The target is a bacterial LuxR family transcriptional regulator: MDQEKKHKLKQEYKQTPQPMGIFRLRNLVNHKILVGSSTSLDKKFNGLQMSLDSGVYPSKDLIRDWTEYGRESFVFEILDELEPRDVPDYQVKADLKALEELWLEKLKPFEERGYNWKNKNKYMAK

The starting antibody Fv, with heavy (HC) and light (LC) chains each numbered sequentially: VH: EVKLLESGGGLVKPGGSLKLSCTASGITSGGAVMSWVRQIPEKRLEWVASITPKGTPFYPDSVAGRFTISRDNVRNILYLQMSSLRSEDTALYYCARQALFEYWGQGTLVTVSS VL: DIVMTQAAFSNPVTLGTSASISCRSTKSLLLFDGVNILYWYLQKPGQSPQLLIYQNTKRASGVPNRFSSSGSGTDFTLRISRVEAEDVGVYYCAQMLNGRTTFGGGTKLEIK

A model of the two together, with the target as the first chain:
């Protein structure tokens, strides 16, 4: 517990100051969404663009729509921000994951609604 | 500076044909859905065609089968081929960039009259 | 198709006061994630339409914060605080729910 927490805290110090939290990427033509998290929300969209332009991203549906409709058809939006806690052994990535899971349950961006997988192990197994 | 410029409008008899063009500068139109929207003077705006970067066209029923949208992504030109024109097609025709329609041209006037 | 309805004229307003413009749709524009796919445009005399508000809540680049939109589902209101002479024109609402855009008939802003 202590060693893993120390490692995570050290990594987070190296990346401050960065807005972090939950984002939504929306296809403006069909309104499908991708929900995700990032410790660097201000840089996340550029990273997504690079991955999608190169065709290297887990969602085949998102790659297909990105190619069909073009990047100008997508909007990146911050849904929620996570403020860092000033406490010993702060586990920012665990908090971020818990927040992402709440948003995934709220929005359920799967299948016809969006580009998220309901269960990644299910899809990777096949 | 973003600029969309339509051309090719004019007077045509019912049943006739026209081809409109829209040139873009200051932006790359090839990565965006592009559209034609028409306006009868001082009346409602009406969407009449869209085309994706990959060339997939969409039309409302009012113009389906009569209008053909196309694009040249290398030259940054959008086209609208209109055929079997009717008097109700008389309008100012704008090109615009989707998905927000935040860039519009100045329009080119099409008049269909005997 | 989704029909968008607006009154042709606003209630006249004095410069520096607020104006409200209503828009109604025949189908709910509210998506499952709480976003309304409603847009507002201004067409000033002799000009092309210009985007004011997208997704009912977001101002386009360069649009002053005195422009705002409220409502949800089928009923929406554009509010213009501190109306200025340059705000004169016709205001259109539009829906883009299924990529098949329809526009309202437009509401002309009247001053005085």
């Amino acid at each position: 517990m202590d060693q893993e927490k120390k490692h995570k805290l050290k990594q987070e110090y190296k990346q401050t100051p960065q807005p972090m939290g939950i984002f939504r990427l929306r296809n403006l033509v069909n309104h499908k969404i991708l929900v995700g998290s990032s410790t660097s929300l201000d840089k996340k969209f550029n990273g997504l663009q690079m991955s999608l332009d190169s065709g290297v991203y887990p969602s085949k549906d998102l790659i297909r729509d990105w190619t069909e409709y073009g990047r100008e058809s997508f909007v990146f939006e911050i849904l929620d921000e996570l403020e860092p806690r000033d406490v010993p052994d702060y586990q920012v990535k665990a908090d971020l994951k818990a927040l992402e899971e709440l948003w995934l349950e709220k929005l359920k961006p799967f299948e016809e609604r969006g580009y998220n997988w309901k269960n990644k192990n299910k899809y990777m197994a096949k | 500076e973003v600029k969309l410029l339509e051309s090719g409008g004019g007077l045509v008899k019912p049943g006739g044909s026209l081809k409109l063009s829209c040139t873009a500068s200051g932006i790359t139109s090839g990565g965006a859905v592009m559209s034609w929207v028409r306006q009868i003077p001082e009346k409602r705006l009406e969407w009449v065609a869209s085309i994706t970067p990959k060339g997939t066209p969409f039309y409302p029923d009012s113009v389906a089968g009569r209008f053909t949208i196309s694009r040249d992504n290398v030259r940054n030109i959008l086209y609208l081929q209109m055929s079997s024109l009717r008097s109700e097609d008389t309008a100012l025709y704008y090109c615009a960039r989707q998905a927000l329609f935040e860039y519009w041209g100045q329009g080119t006037l099409v008049t269909v009259s005997s | 198709d989704i029909v968008m309805t607006q009154a042709a004229f606003s209630n006249p307003v004095t410069l520096g006061t607020s104006a409200s413009i209503s828009c109604r749709s025949t189908k709910s524009l509210l998506l499952f994630d709480g976003v309304n796919i409603l847009y507002w445009y201004l067409q000033k005399p002799g000009q092309s339409p210009q985007l004011l508000i997208y997704q009912n809540t977001k101002r386009a680049s360069g649009v002053p914060n005195r422009f705002s939109s409220s409502g949800s589902g089928t009923d929406f209101t554009l509010r213009i605080s501190r109306v200025e002479a340059e705000d004169v024109g016709v205001y259109y609402c539009a829906q883009m729910l299924n990529g098949r855009t329809t526009f309202g008939g437009g509401t002309k802003l009247e001053i005085k």

All structures and outcomes here are computed predictions, not laboratory measurements.

## HC 54 and LC 99

What do HC K54→H and LC G99→L do together?

They are predicted to be severely damaging. In the starting design, HC K54 in CDR-H2 rests against target T67 and E68, while LC G99 in CDR-L3 grazes target V29. The variant cannot be placed reliably, and either substitution could be responsible.

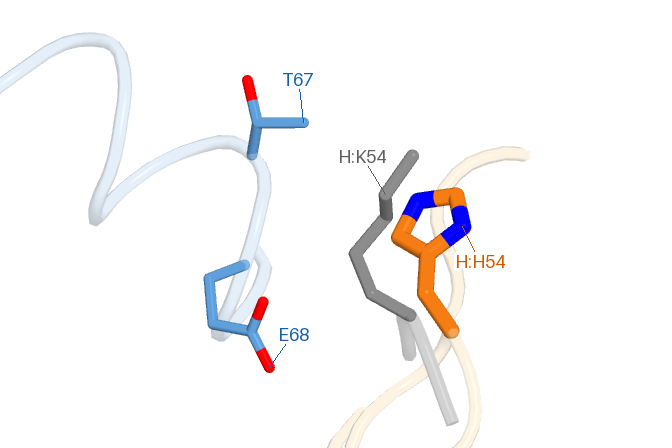
HC K54→H overlaid on the earlier pose, with the old side chain gray, the new one orange, and target T67 and E68 blue. Dashes in these pictures mark polar contacts in a single prediction; a bond that most other predictions lack is treated as absent in the text.

## LC 32

How does LC F32→I fare?

It scores below the starting design. In CDR-L1, phenylalanine touches target I33 and R113, whereas isoleucine keeps only R113. HC A32 also loses contact with target E72. The broad ring probably spans this patch better than a shorter, branched side chain.

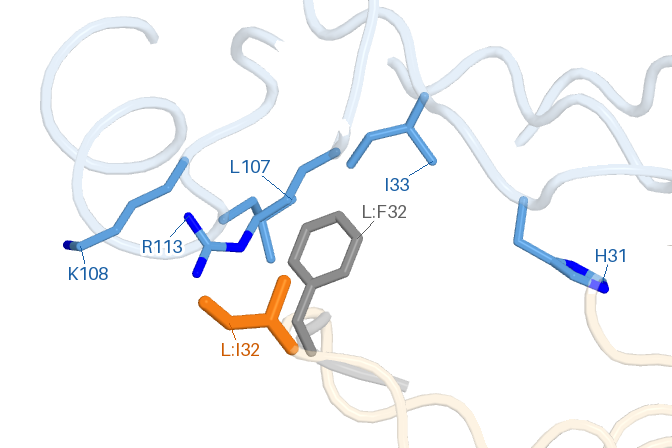
LC F32→I with target H31, I33, L107, K108 and R113.

## LC 37 and 98

What follows from LC I37→H with LC N98→M?

The variant is a much poorer predicted binder. LC I37 originally lies against target H31, and LC N98 just reaches target V29. No dependable pose emerges afterward, so the contacts cannot explain the drop.

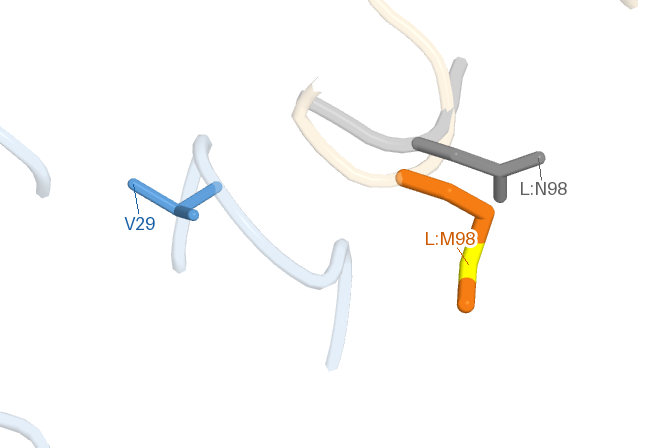
LC N98→M near target V29, overlaid on the earlier pose.

## HC 31 and LC 32

What happens with HC G31→K and LC F32→L?

The pair is predicted to weaken binding greatly. HC G31 in CDR-H1 skims target residues 69–72, and LC F32 meets target I33 and R113; where their replacements sit is uncertain. Lysine may crowd a spot suited to glycine, and leucine, like isoleucine, lacks the aromatic ring.

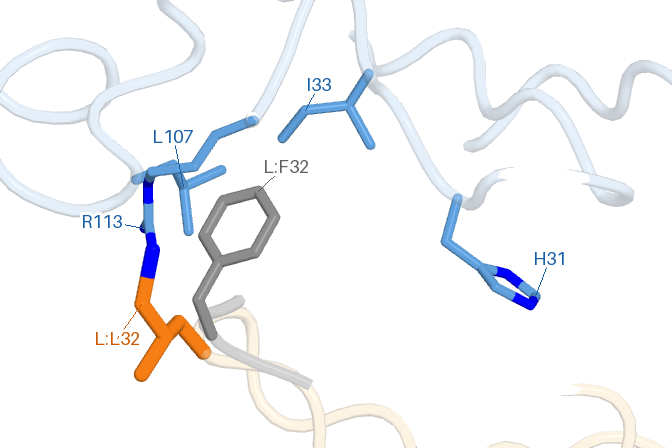
LC F32→L with target H31, I33, L107 and R113.

## HC 33 and 54

Where do HC V33→I and HC K54→R leave the design?

It scores above the start and becomes the running best. The partners are unchanged: target Y69 for HC 33, and target T67 and E68 for HC 54. Isoleucine may fit the tyrosine ring more snugly, while arginine keeps a positive charge near the glutamate, but their effects cannot be separated.

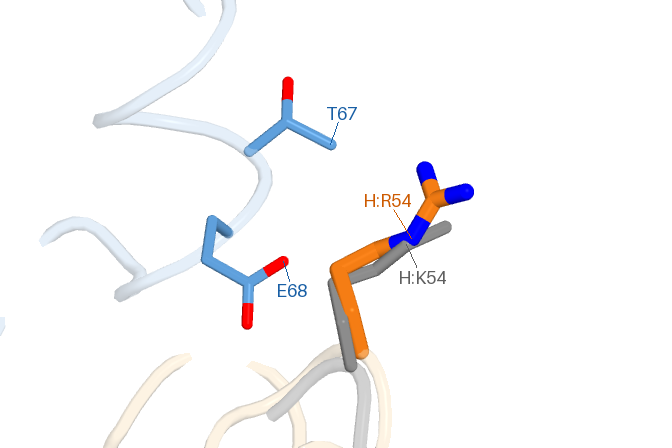
HC K54→R beside target T67 and E68.

## HC 33 and 56

What is the effect of HC I33→S plus HC T56→Y?

This variant scores far below the running best. It replaces the isoleucine against target Y69 and the threonine that hydrogen-bonds to target E68, and has no trustworthy pose. Serine plausibly offers too little nonpolar surface, and tyrosine may put its hydroxyl too far out.

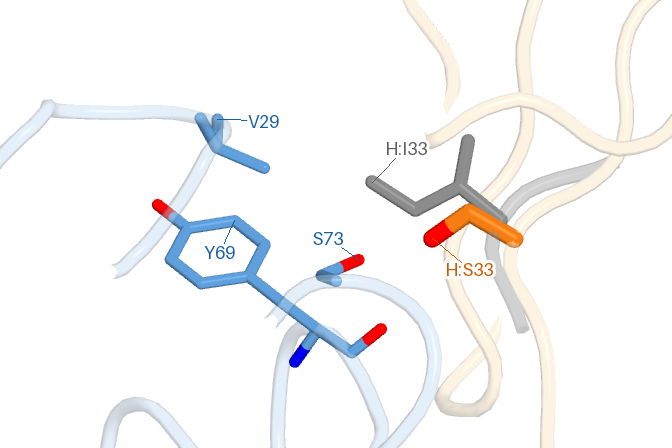
HC I33→S overlaid on the earlier pose, with target V29, Y69 and S73.

## HC 97 and 99

How do HC R97→N and HC A99→G perform in CDR-H3?

They are predicted to be highly damaging. HC R97 forms a salt bridge with target E72, and HC A99 nestles against target L28 and S73. The variant docks differently: asparagine finds no stable partner, and glycine only brushes target A94, D95 and A98. Losing both the charge pair and the methyl group may unmoor the loop.

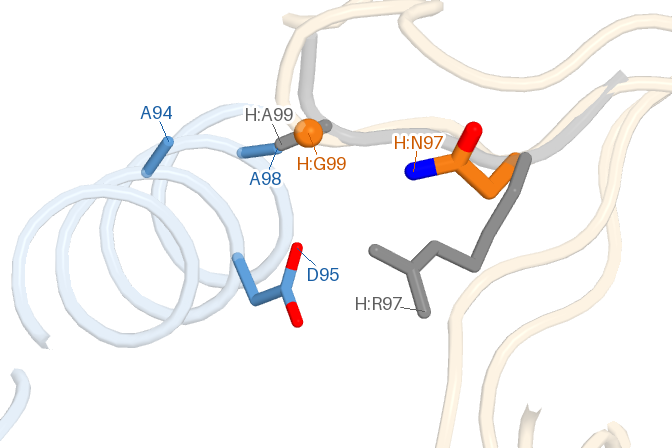
HC R97→N and A99→G with target A94, D95 and A98, the old binder overlaid on the new pose.

## HC 53 and 54

What comes of HC P53→T with HC R54→S?

Predicted binding weakens sharply. Threonine keeps proline's contact with target Y69 and adds hydrogen bonds to the backbone of target T67 and E68. Serine trades arginine's packing on those two residues for a hydrogen bond to E68. Meanwhile, HC G31 loses a backbone hydrogen bond with target E72. The new bonds apparently fail to make up for these losses.

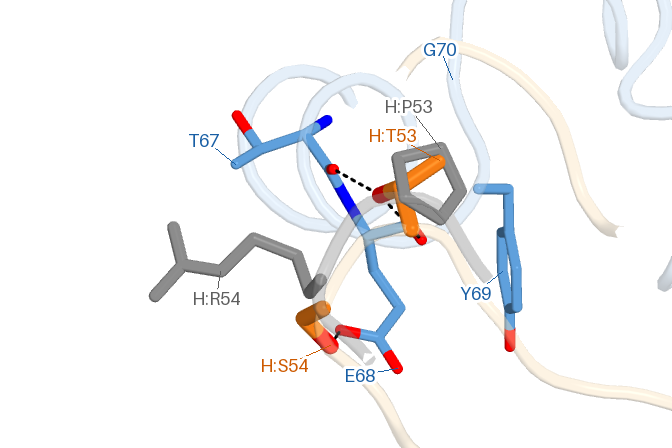
HC P53→T and R54→S with target T67, E68, Y69 and G70.

## HC 31 and 54

And HC G31→N combined with HC R54→L?

The result is a far poorer predicted binder. In the running best, HC G31 makes backbone hydrogen bonds with target R71 and E72, and HC R54 leans on target T67 and E68. The new contacts are unresolved. Asparagine may hinder the close backbone approach, while leucine removes a possibly useful charge.

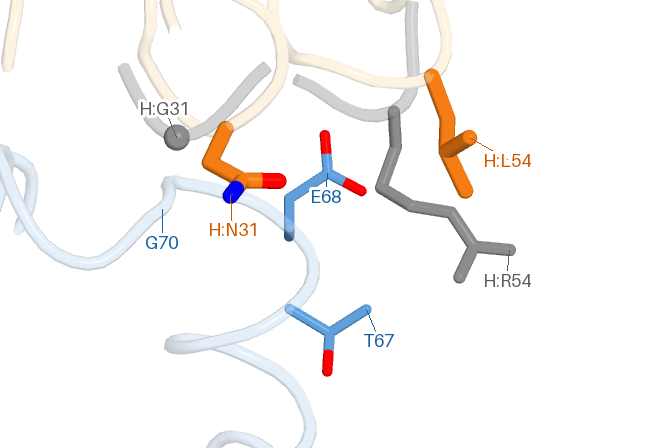
HC R54→L and G31→N overlaid on the earlier pose, with target T67, E68 and G70.

## LC 97

What does LC L97→Y change?

It is predicted to strengthen binding and joins the running best. Leucine's backbone hydrogen bond to target H31 gives way to tyrosine packing against that histidine, and neighboring LC N98 gains a backbone hydrogen bond with target V29. The ring probably helps seat CDR-L3 along this stretch.

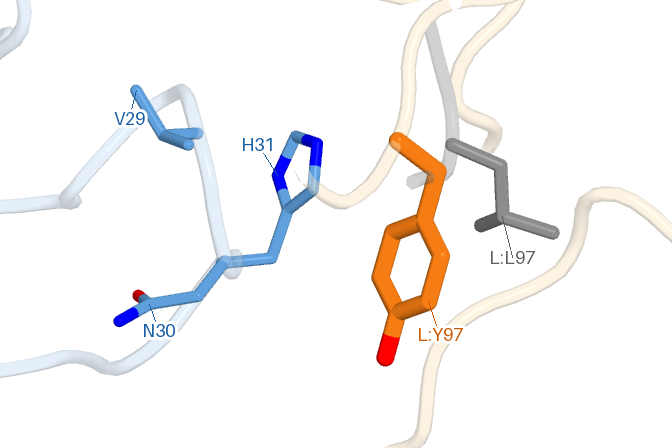
LC L97→Y beside target V29, N30 and H31.

## LC 32 and 33

How does the design respond to LC F32→L and LC D33→A?

It scores far below the running best. LC D33 forms salt bridges with target R24 and R26, which alanine cannot make, and the ring against target I33 and R113 goes too. Both losses may matter, though the variant yields no reliable structure to check.

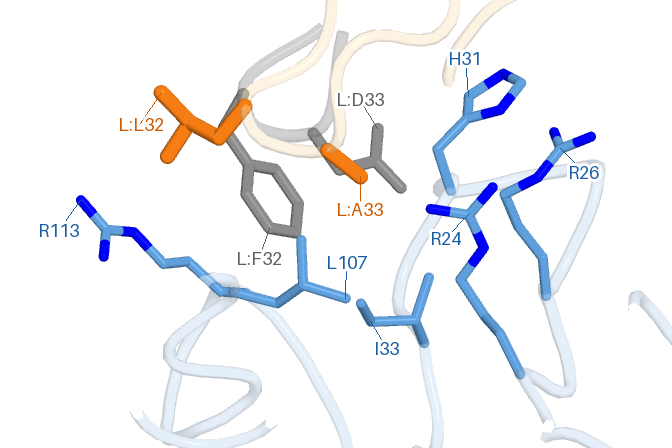
LC F32→L and D33→A with target R24, R26, H31, I33, L107 and R113.

## HC 32

What about HC A32→S?

It is predicted to be tolerated, scoring about level, and the running best keeps alanine. Serine only grazes target E72, where alanine packs, and HC A99 loses touch with target S73. These small contacts seem to count for little.

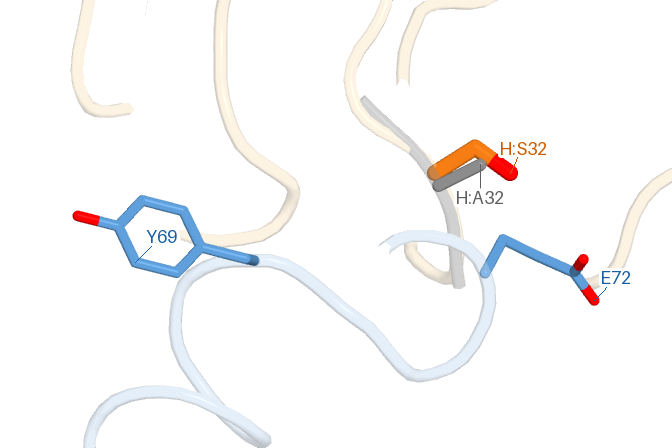
HC A32→S near target Y69 and E72.

## HC 53 and LC 96

What results from HC P53→V with LC M96→S?

The pair is predicted to be advantageous, and both are carried forward. Valine retains the contact with target Y69 and adds a backbone hydrogen bond with target E68, plausibly through the amide hydrogen that proline lacks. LC 96 hardly meets target H31 before or after, while LC N98 gains contact with target N30. Neither substitution is isolated, and threonine at HC 53 makes the same backbone bond in a much poorer variant, so that bond guarantees nothing.

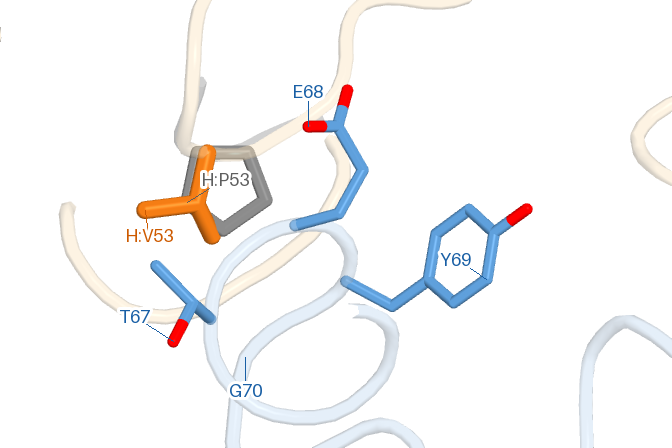
HC P53→V with target T67, E68, Y69 and G70.

## HC 101 and LC 37

How do HC F101→M and LC I37→T turn out?

Predicted binding is essentially unchanged, and neither is kept. HC 101 has no lasting target contact in either form, and threonine at LC 37 touches target H31 as isoleucine does. HC S29 and Q98 gain hydrogen bonds to target E72, HC I33 reaches target V29, and HC A99 loses target S73, with no evident net benefit.

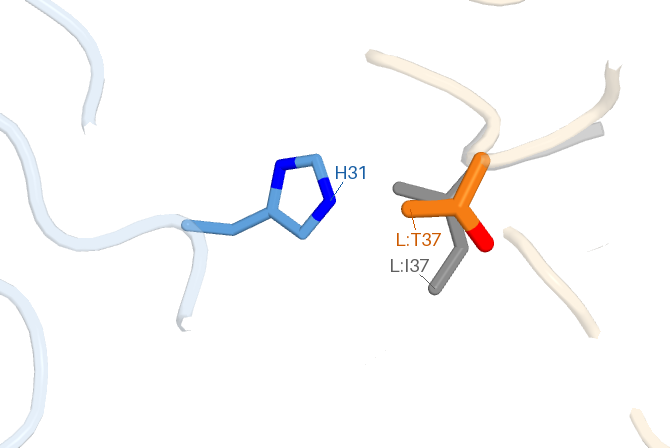
LC I37→T beside target H31.

## The overall best

Which design comes out on top?

The one carrying HC V33→I, P53→V and K54→R with LC M96→S and L97→Y. It is a far better predicted binder than the start, with a confidently modelled interface.

Its sequence: VH: EVKLLESGGGLVKPGGSLKLSCTASGITSGGAIMSWVRQIPEKRLEWVASITVRGTPFYPDSVAGRFTISRDNVRNILYLQMSSLRSEDTALYYCARQALFEYWGQGTLVTVSS VL: DIVMTQAAFSNPVTLGTSASISCRSTKSLLLFDGVNILYWYLQKPGQSPQLLIYQNTKRASGVPNRFSSSGSGTDFTLRISRVEAEDVGVYYCAQSYNGRTTFGGGTKLEIK

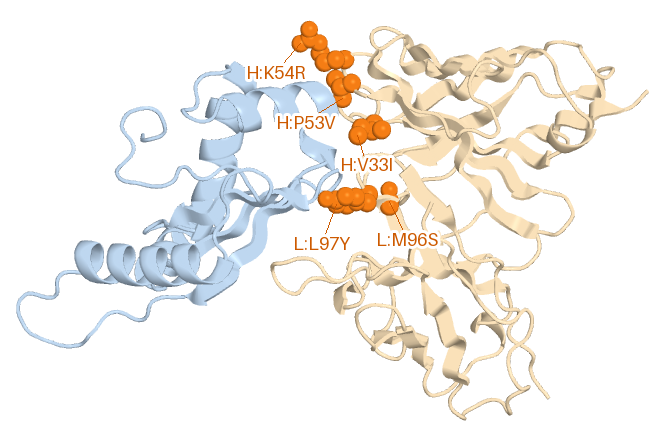
The final complex, with the target pale blue, the binder pale orange, and side chains that differ from the start as orange spheres.

## Design lessons

What does this target want from a binder?

Along target residues 67–73, the predictions favor nonpolar, branched side chains at HC 33 and 53 against Y69, hydrogen-bonding threonines at HC 52 and 56 for E68, and a long, positive side chain at HC 54. They also favor keeping glycine at HC 31, arginine at HC 97 opposite target E72, and HC A99 and L100 on target L28.

On the light chain, they favor aromatic rings at LC 32, against target I33 and R113, and at LC 97, against target N30 and H31. Single substitutions support both, whereas the other preferences rest on paired changes or modelled contacts alone. LC D33 complements target R24 and R26, and LC K58 pairs with target E77.

The predictions argue against removing these charge pairs, replacing the rings with aliphatic side chains, enlarging HC 31, or giving up packing merely to add hydrogen bonds.